# A minibinder interface on mL53

The target is large ribosomal subunit protein mL53 from Hypocreales, possibly a single domain of it.

Target sequence: MITKFMTEITARFNPFSACAKPARLFLTLLPPNARTSGTTISTTLLPRASTEPSSVAVKFKDGKELKFNTGKITIKGLVEEMDRHSRKLQKKADLTD

Starting design, a helical minibinder of 94 residues: SIKELKKELKRFKKYLKLYKKALKLVKKTDDKKEILQKLYSSNDVDFDQAQIMLEIFQQMDSASDFAEYLKIFIEEIKEEIKRVKAMIKQAKHQ

Predicted complex (target, then binder):
């Protein structure tokens, strides 16, 4: 998972819900030193009885924001969508060097 | 790629050990500082991951809730380890 072009990661999830599985796994898959490399990582636990969908949101350096309902996406799909945008930004960075 | 899958597998195995140890500790003590100190001293744990786990624990009402969370997550990590192992095996046969 590529975090080089991310400025913020926000996970809001029910810690006891199966629908939050992609959020729990996403946090585990974060590369080492993401925070010290300038990415803000925030976790907010939803109450056990909450009806708010569990989500992972990312803001990129170009201002693009992605937000996913973790009940509607797998961890593989989540990482693929985020890496797709990061690769786009990497190609743009390569051309402007 | 097989290389990225192997990195993912190593990460899940490392954190399975970490979360199992955390579960054992939280059954013995409610002291969040003591749990963190014991996890750091006995493992080459990623500091960012230890801090995320602590931040999650700090938002919970009790050590019992944290133990429930850890039990759920341990089973999910085991499932992902099985999935990634199967993907590596399939990729080697292509």
């Amino acid at each position: 998972m590529i975090t080089k072009f991310m400025t913020e990661i926000t996970a809001r999830f029910n810690p006891f819900s199966a629908c939050a599985k992609p959020a729990r796994l996403f946090l585990t898959l974060l590369p080492p030193n993401a925070r010290t490399s300038g990415t803000t990582i925030s976790t907010t636990l939803l109450p056990r009885a909450s009806t708010e969908p569990s989500s992972v949101a990312v803001k990129f350096k170009d201002g693009k924001e992605l937000k996913f309902n973790t009940g509607k996406i797998t961890i593989k799909g989540l990482v693929e969508e985020m890496d797709r945008h990061s690769r786009k930004l990497q190609k743009k960075a390569d051309l402007t060097d | 790629s097989i290389k990225e899958l192997k990195k993912e597998l190593k990460r899940f195995k490392k954190y399975l050990k970490l979360y199992k140890k955390a579960l054992k500790l939280v059954k013995k003590t409610d002291d969040k500082k003591e749990i963190l100190q014991k996890l750091y001293s006995s493992n080459d744990v990623d500091f960012d991951q230890a801090q995320i786990m602590l931040e999650i624990f700090q938002q919970m009402d009790s050590a019992s809730d944290f133990a429930e969370y850890l039990k759920i997550f341990i089973e999910e990590i085991k499932e992902e380890i099985k999935r990634v192992k199967a993907m590596i095996k399939q990729a080697k046969h292509q």

Binder helix 1 (R11, F12, Y15) lies against target T28 to L30. Helix 3 runs past target L27 and R35 to the strand bearing T43 and L45, and the following loop rests binder M60 on target P15, F16 and L45. Helix 4 covers target F16, R24, L25 and T28, while its acidic residues pair with target K21, R24 and R48.

All structures and effects on binding here are a model's predictions, not measurements. Mutations always name binder residues, and each mutant is built on and compared with the best design so far.

## Helices 3 and 4 at the target's basic residues

Predicted binding after Q51D/E76L is sharply reduced. Position 51 only grazes target R35 either way. L76 touches target K21 and L25 but cannot keep the glutamate's salt bridge to R24, the likelier source of the loss.

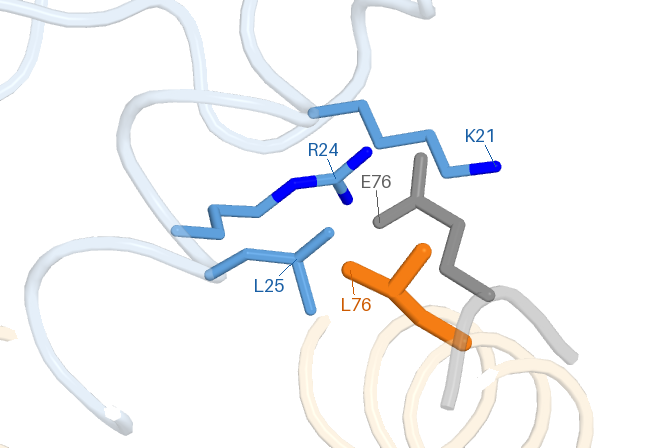
E76L near target K21, R24 and L25, with the old side chain gray, the new one orange and target residues blue. Throughout, dashed lines are the polar contacts of just the one model drawn; some don't hold up in repeat predictions, and the text doesn't count them.

For D48N/I52T, predicted binding is higher. D48 hydrogen-bonds to the target backbone at N33, whereas N48 bonds to it at L27 and L30 and also to R35. T52 keeps the contact with target L27 and adds a hydrogen bond to R35. Both new side chains can donate and accept hydrogen bonds, which may suit this exposed backbone and arginine. The pair is carried forward.

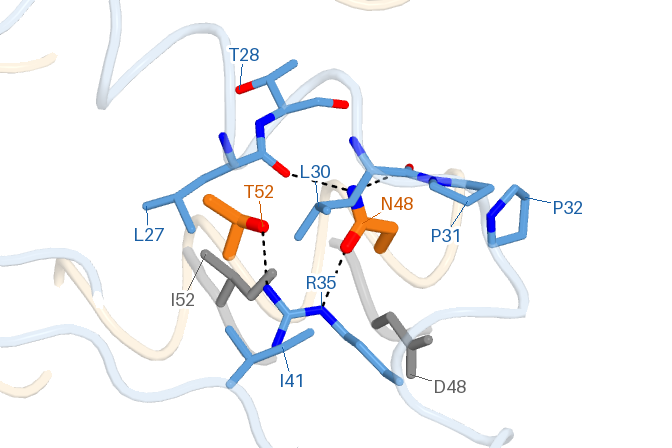
D48N/I52T among target L27, L30, P32 and R35.

Per the model, I56V/E76Y probably impairs recognition of the target severely. The shorter V56 still reaches target L45 but no longer F13. Y76 lies against target K21 with no salt bridge to R24, again suggesting a need for the acid.

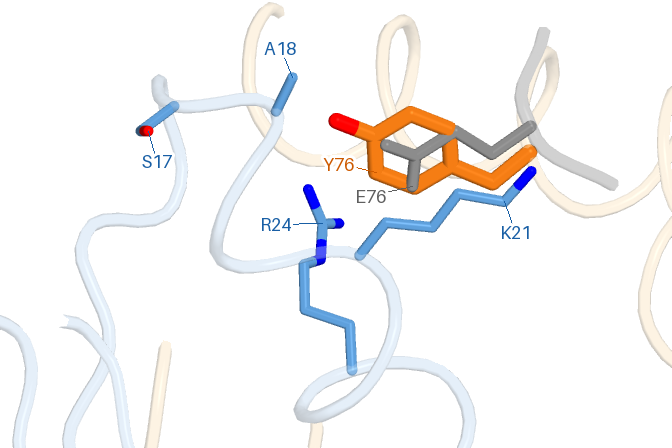
E76Y beside target A18, K21 and R24.

Modelled binding after E55L/F73Y falls steeply. L55 gives up the salt bridge to target R35 and a hydrogen bond to T43. Y73 hydrogen-bonds to target T28 but loses phenylalanine's contact with L25. Either change could be responsible.

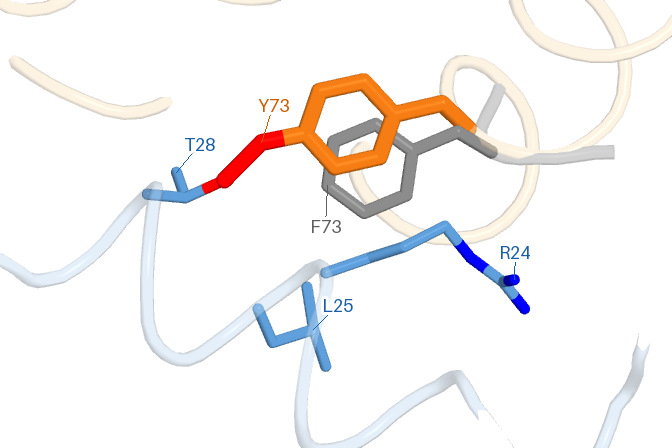
F73Y against target R24, L25 and T28.

## Helix 1 and the aromatic contacts

For R11H/Y69W, computed binding is far lower. R11 hydrogen-bonds along the target backbone from T28 to L30, while histidine reaches only T28. W69 keeps target P15 but trades R24 for F16, so the larger ring may fit poorly.

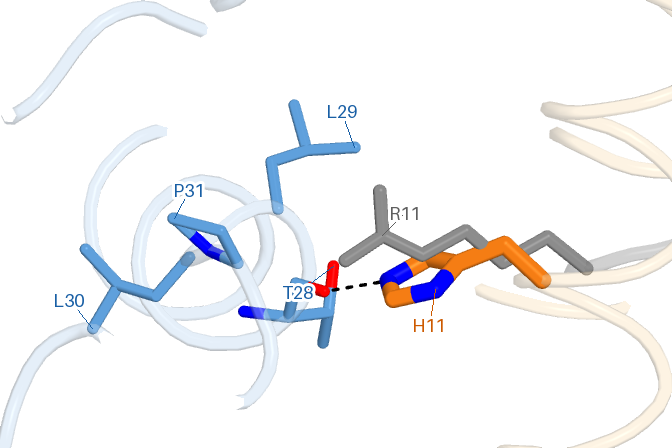
R11H beside target T28, L29 and L30.

The model suggests that D46N/I72P weakens recognition. D46 only brushes target P32, and N46 makes no lasting contact. P72 loses isoleucine's hydrophobic contact with target F16, and a proline is also likely to strain helix 4.

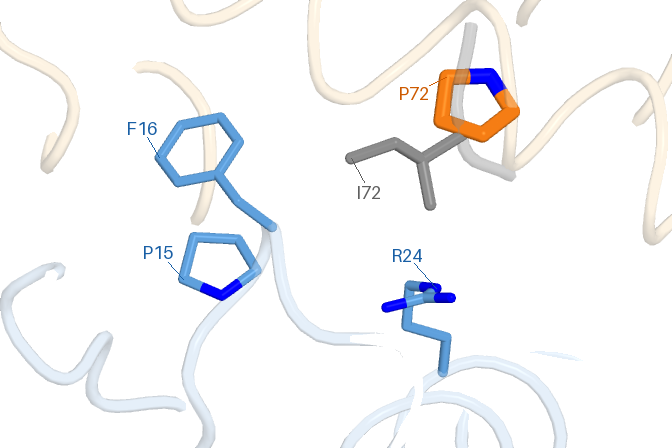
I72P near target P15, F16 and R24.

Binding after F12V/F73Y is predicted to drop. Valine hardly reaches target L29, on which F12 rests. Y73 again hydrogen-bonds to target T28 and leaves L25, so both mutations give up hydrophobic contact.

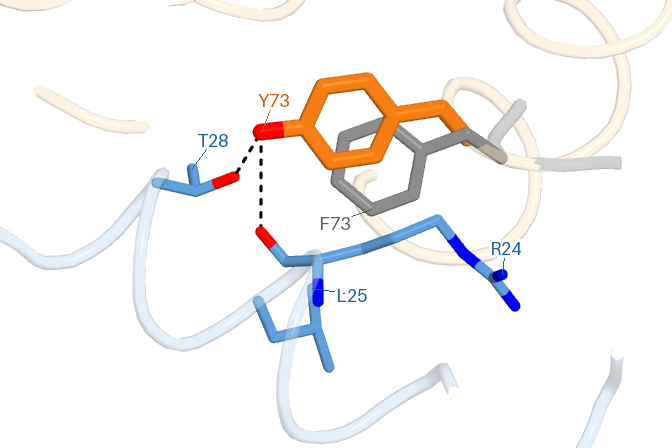
F73Y with target R24, L25 and T28.

## Around target R24, T28 and R35

For Q49T/E76D, expected binding is higher. T49 drops glutamine's contacts with target T28. D76 keeps both the R24 salt bridge and the K21 contact, and binder E80 now nestles against K21 too. The shorter acid may seat helix 4 better, but the contacts do not clearly explain the gain. This mutant becomes the best design so far.

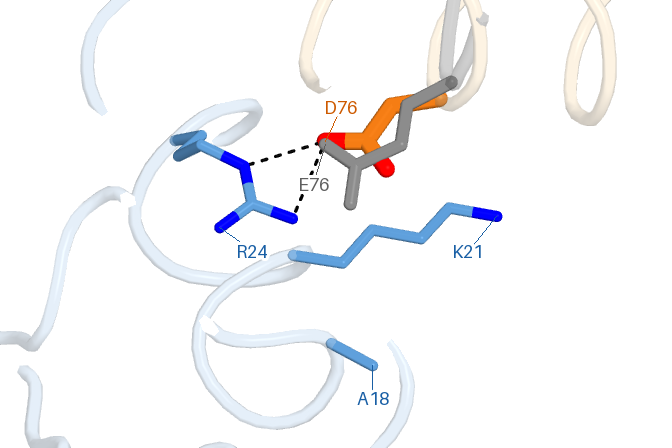
E76D beside target A18, K21 and R24.

Per the model, F47Q/Q51E probably leaves recognition intact. Q47 loses the ring's contact with target R35, while E51 gains a salt bridge to that arginine. The changes may cancel, or neither may matter much. They are not kept.

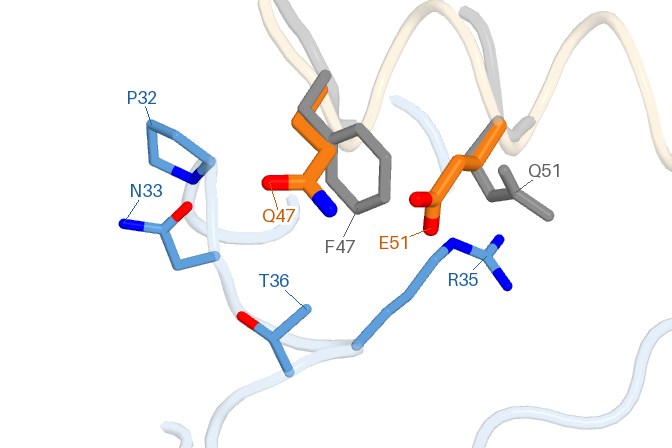
F47Q/Q51E around target P32, R35 and T36.

Predicted binding after F47P/F73L is about unchanged. P47 leaves the target, and L73 retains only target R24, though binder Y19 picks up T28. Binder N48 also loses its bonds to the target backbone. Why these losses cost so little is unclear, and neither mutation is adopted.

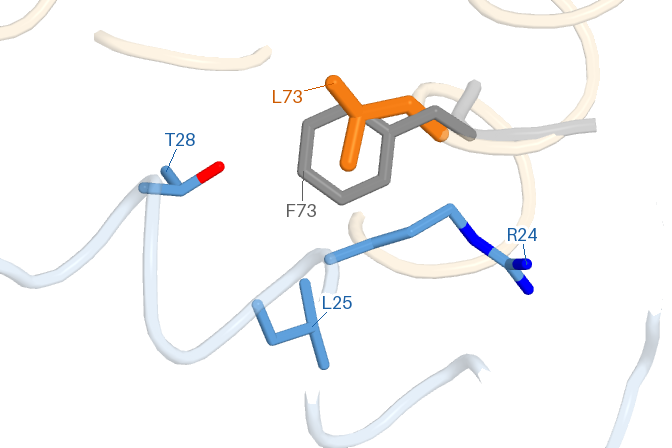
F73L facing target R24, L25 and T28.

## The rim of the interface

For R11M/Y19M, modelled binding is steady. M11 still lies on target L29 without arginine's backbone hydrogen bond, which therefore seems dispensable. M19 loses only a glancing contact with target T28. The best design so far stands.

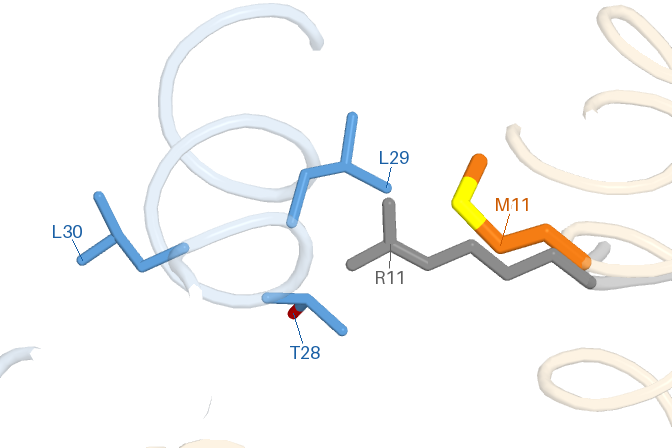
R11M alongside target T28, L29 and L30.

According to the model, Y19L/E68Y probably impairs recognition. L19 leaves target T28, as methionine did without apparent cost. Y68 keeps the contact with target F16 but loses the salt bridge to R48, the more plausible cause.

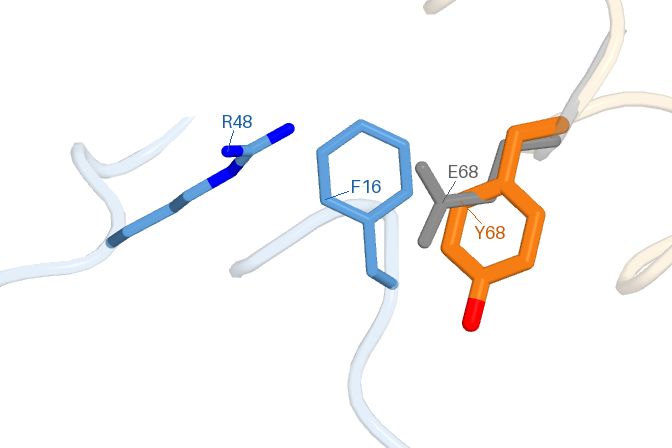
E68Y near target F16 and R48.

Computed binding after N48T/D65I is reduced. T48 trades hydrogen bonds to the target backbone at L27, T28 and L30 for others at P32 and R35. I65 touches target F16, but R48 loses its salt bridges to both binder positions 65 and 68, which may leave its charge unsatisfied.

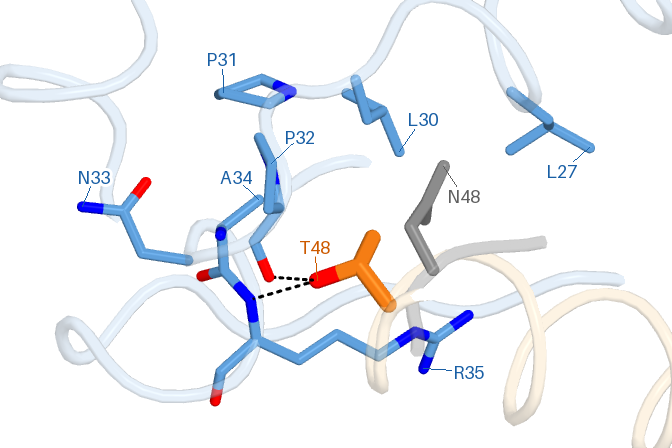
N48T among target L27, L30, P32 and R35.

For R11K/E55D, predicted binding holds level. K11 only skims target L29. D55 loses the hydrogen bond to target T43 but keeps the R35 salt bridge, suggesting that charge matters more than length here. Neither mutation is kept.

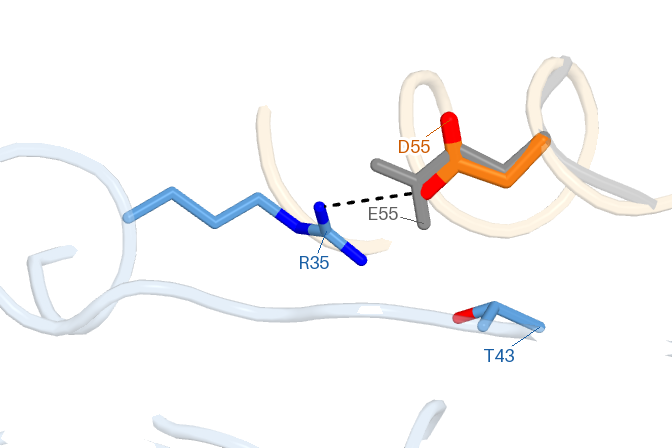
E55D with target R35 and T43.

## The start of helix 3 and the face of helix 4

Per the model, F47M/D76K probably damages recognition badly. No reliable bound arrangement emerges, so new contacts cannot be read. Since position 47 has tolerated other changes, the suspect is K76, which puts a positive charge where aspartate meets target K21 and R24.

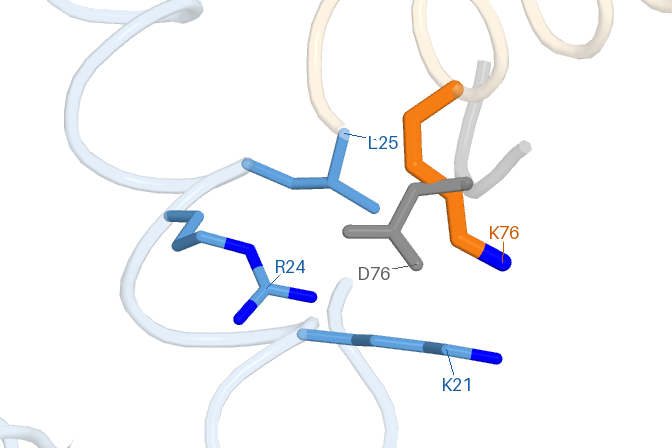
D76K and target K21, R24 and L25.

Expected binding after N48Q/D76N is reduced. The longer Q48 still hydrogen-bonds to target R35 but no longer to the backbone at L27, T28 and L30. N76 keeps aspartate's shape and a hydrogen bond to target R24, yet lacks the charge for a salt bridge. Both may contribute.

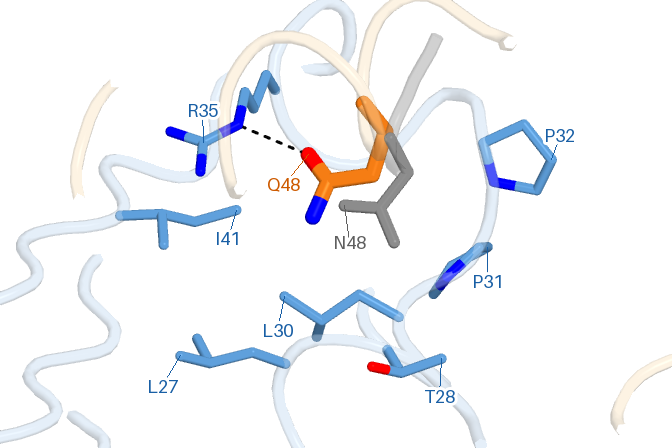
N48Q among target L27, T28, L30 and R35.

For F47N/F73Y, predicted binding is lower. N47 loses contact with target R35, as earlier tolerated replacements did. Y73 keeps all of phenylalanine's partners and hydrogen-bonds to target T28, while binder N48 loses its bond to the T28 backbone.

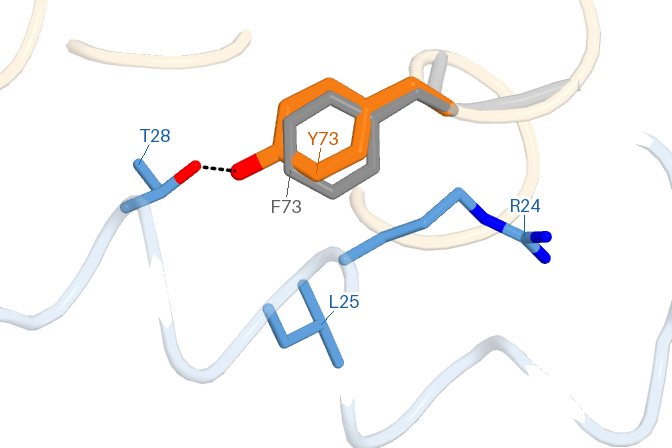
F73Y next to target R24, L25 and T28.

The model indicates that F73Y/M87A probably impairs recognition. A87 removes only a faint contact with target K76, and Y73 behaves as in the previous mutant. Every mutant carrying F73Y fares worse, whatever its partner, so the hydroxyl probably fits poorly here despite its hydrogen bond.

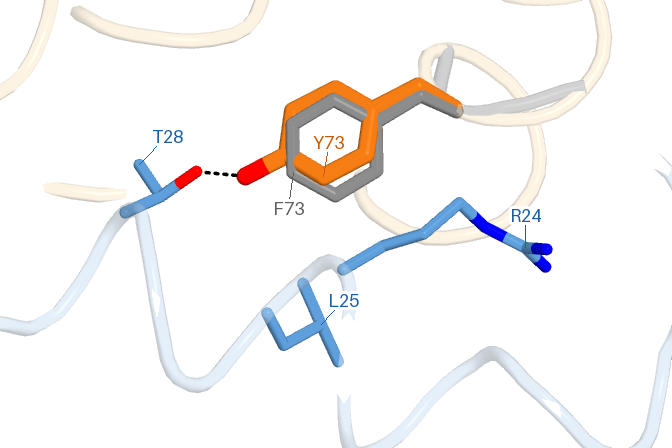
F73Y set against target R24, L25 and T28.

## What the target wants

The best design overall carries D48N/Q49T/I52T/E76D. It is predicted to bind better than the start, with a confidently modelled interface.

Final sequence: SIKELKKELKRFKKYLKLYKKALKLVKKTDDKKEILQKLYSSNDVDFNTAQTMLEIFQQMDSASDFAEYLKIFIEDIKEEIKRVKAMIKQAKHQ

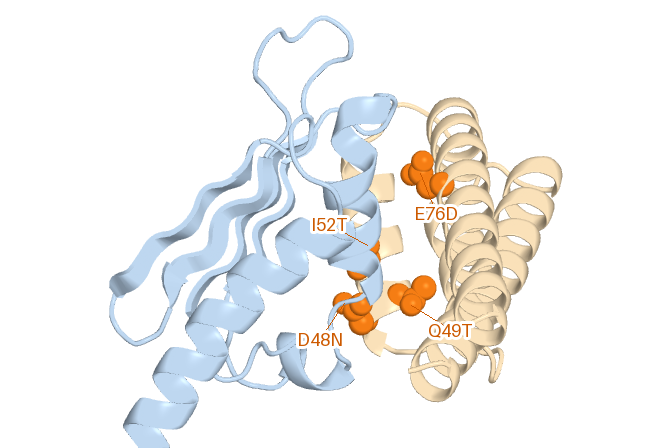
The final complex, with the target pale blue, the binder pale orange and side chains that differ from the start as orange spheres.

The predictions favor acids facing the target's arginines. The clearest case is binder position 76, opposite target R24 and K21, where every mutant without aspartate or glutamate fares worse. They also favor an acid at binder 55 for target R35, and acids at 65 and 68 for target R48.

Near target L27 to R35, the favored design has compact polar side chains, binder N48 and T52. Its hydrophobic contacts come from binder F12 on target L29, I56 and M60 on L45, Y69 on P15, I72 on F16, and F73 on the helix from R24 to T28. Binder positions 11, 19, 47 and 51 appear more forgiving, and leucine seems tolerable at 73.

The predictions argue against removing or reversing the interface's negative charges, tyrosine at 73 and proline at 72, and less firmly against tryptophan at 69 or valine at 12 or 56. Because mutations come in pairs, each single-position preference is an inference.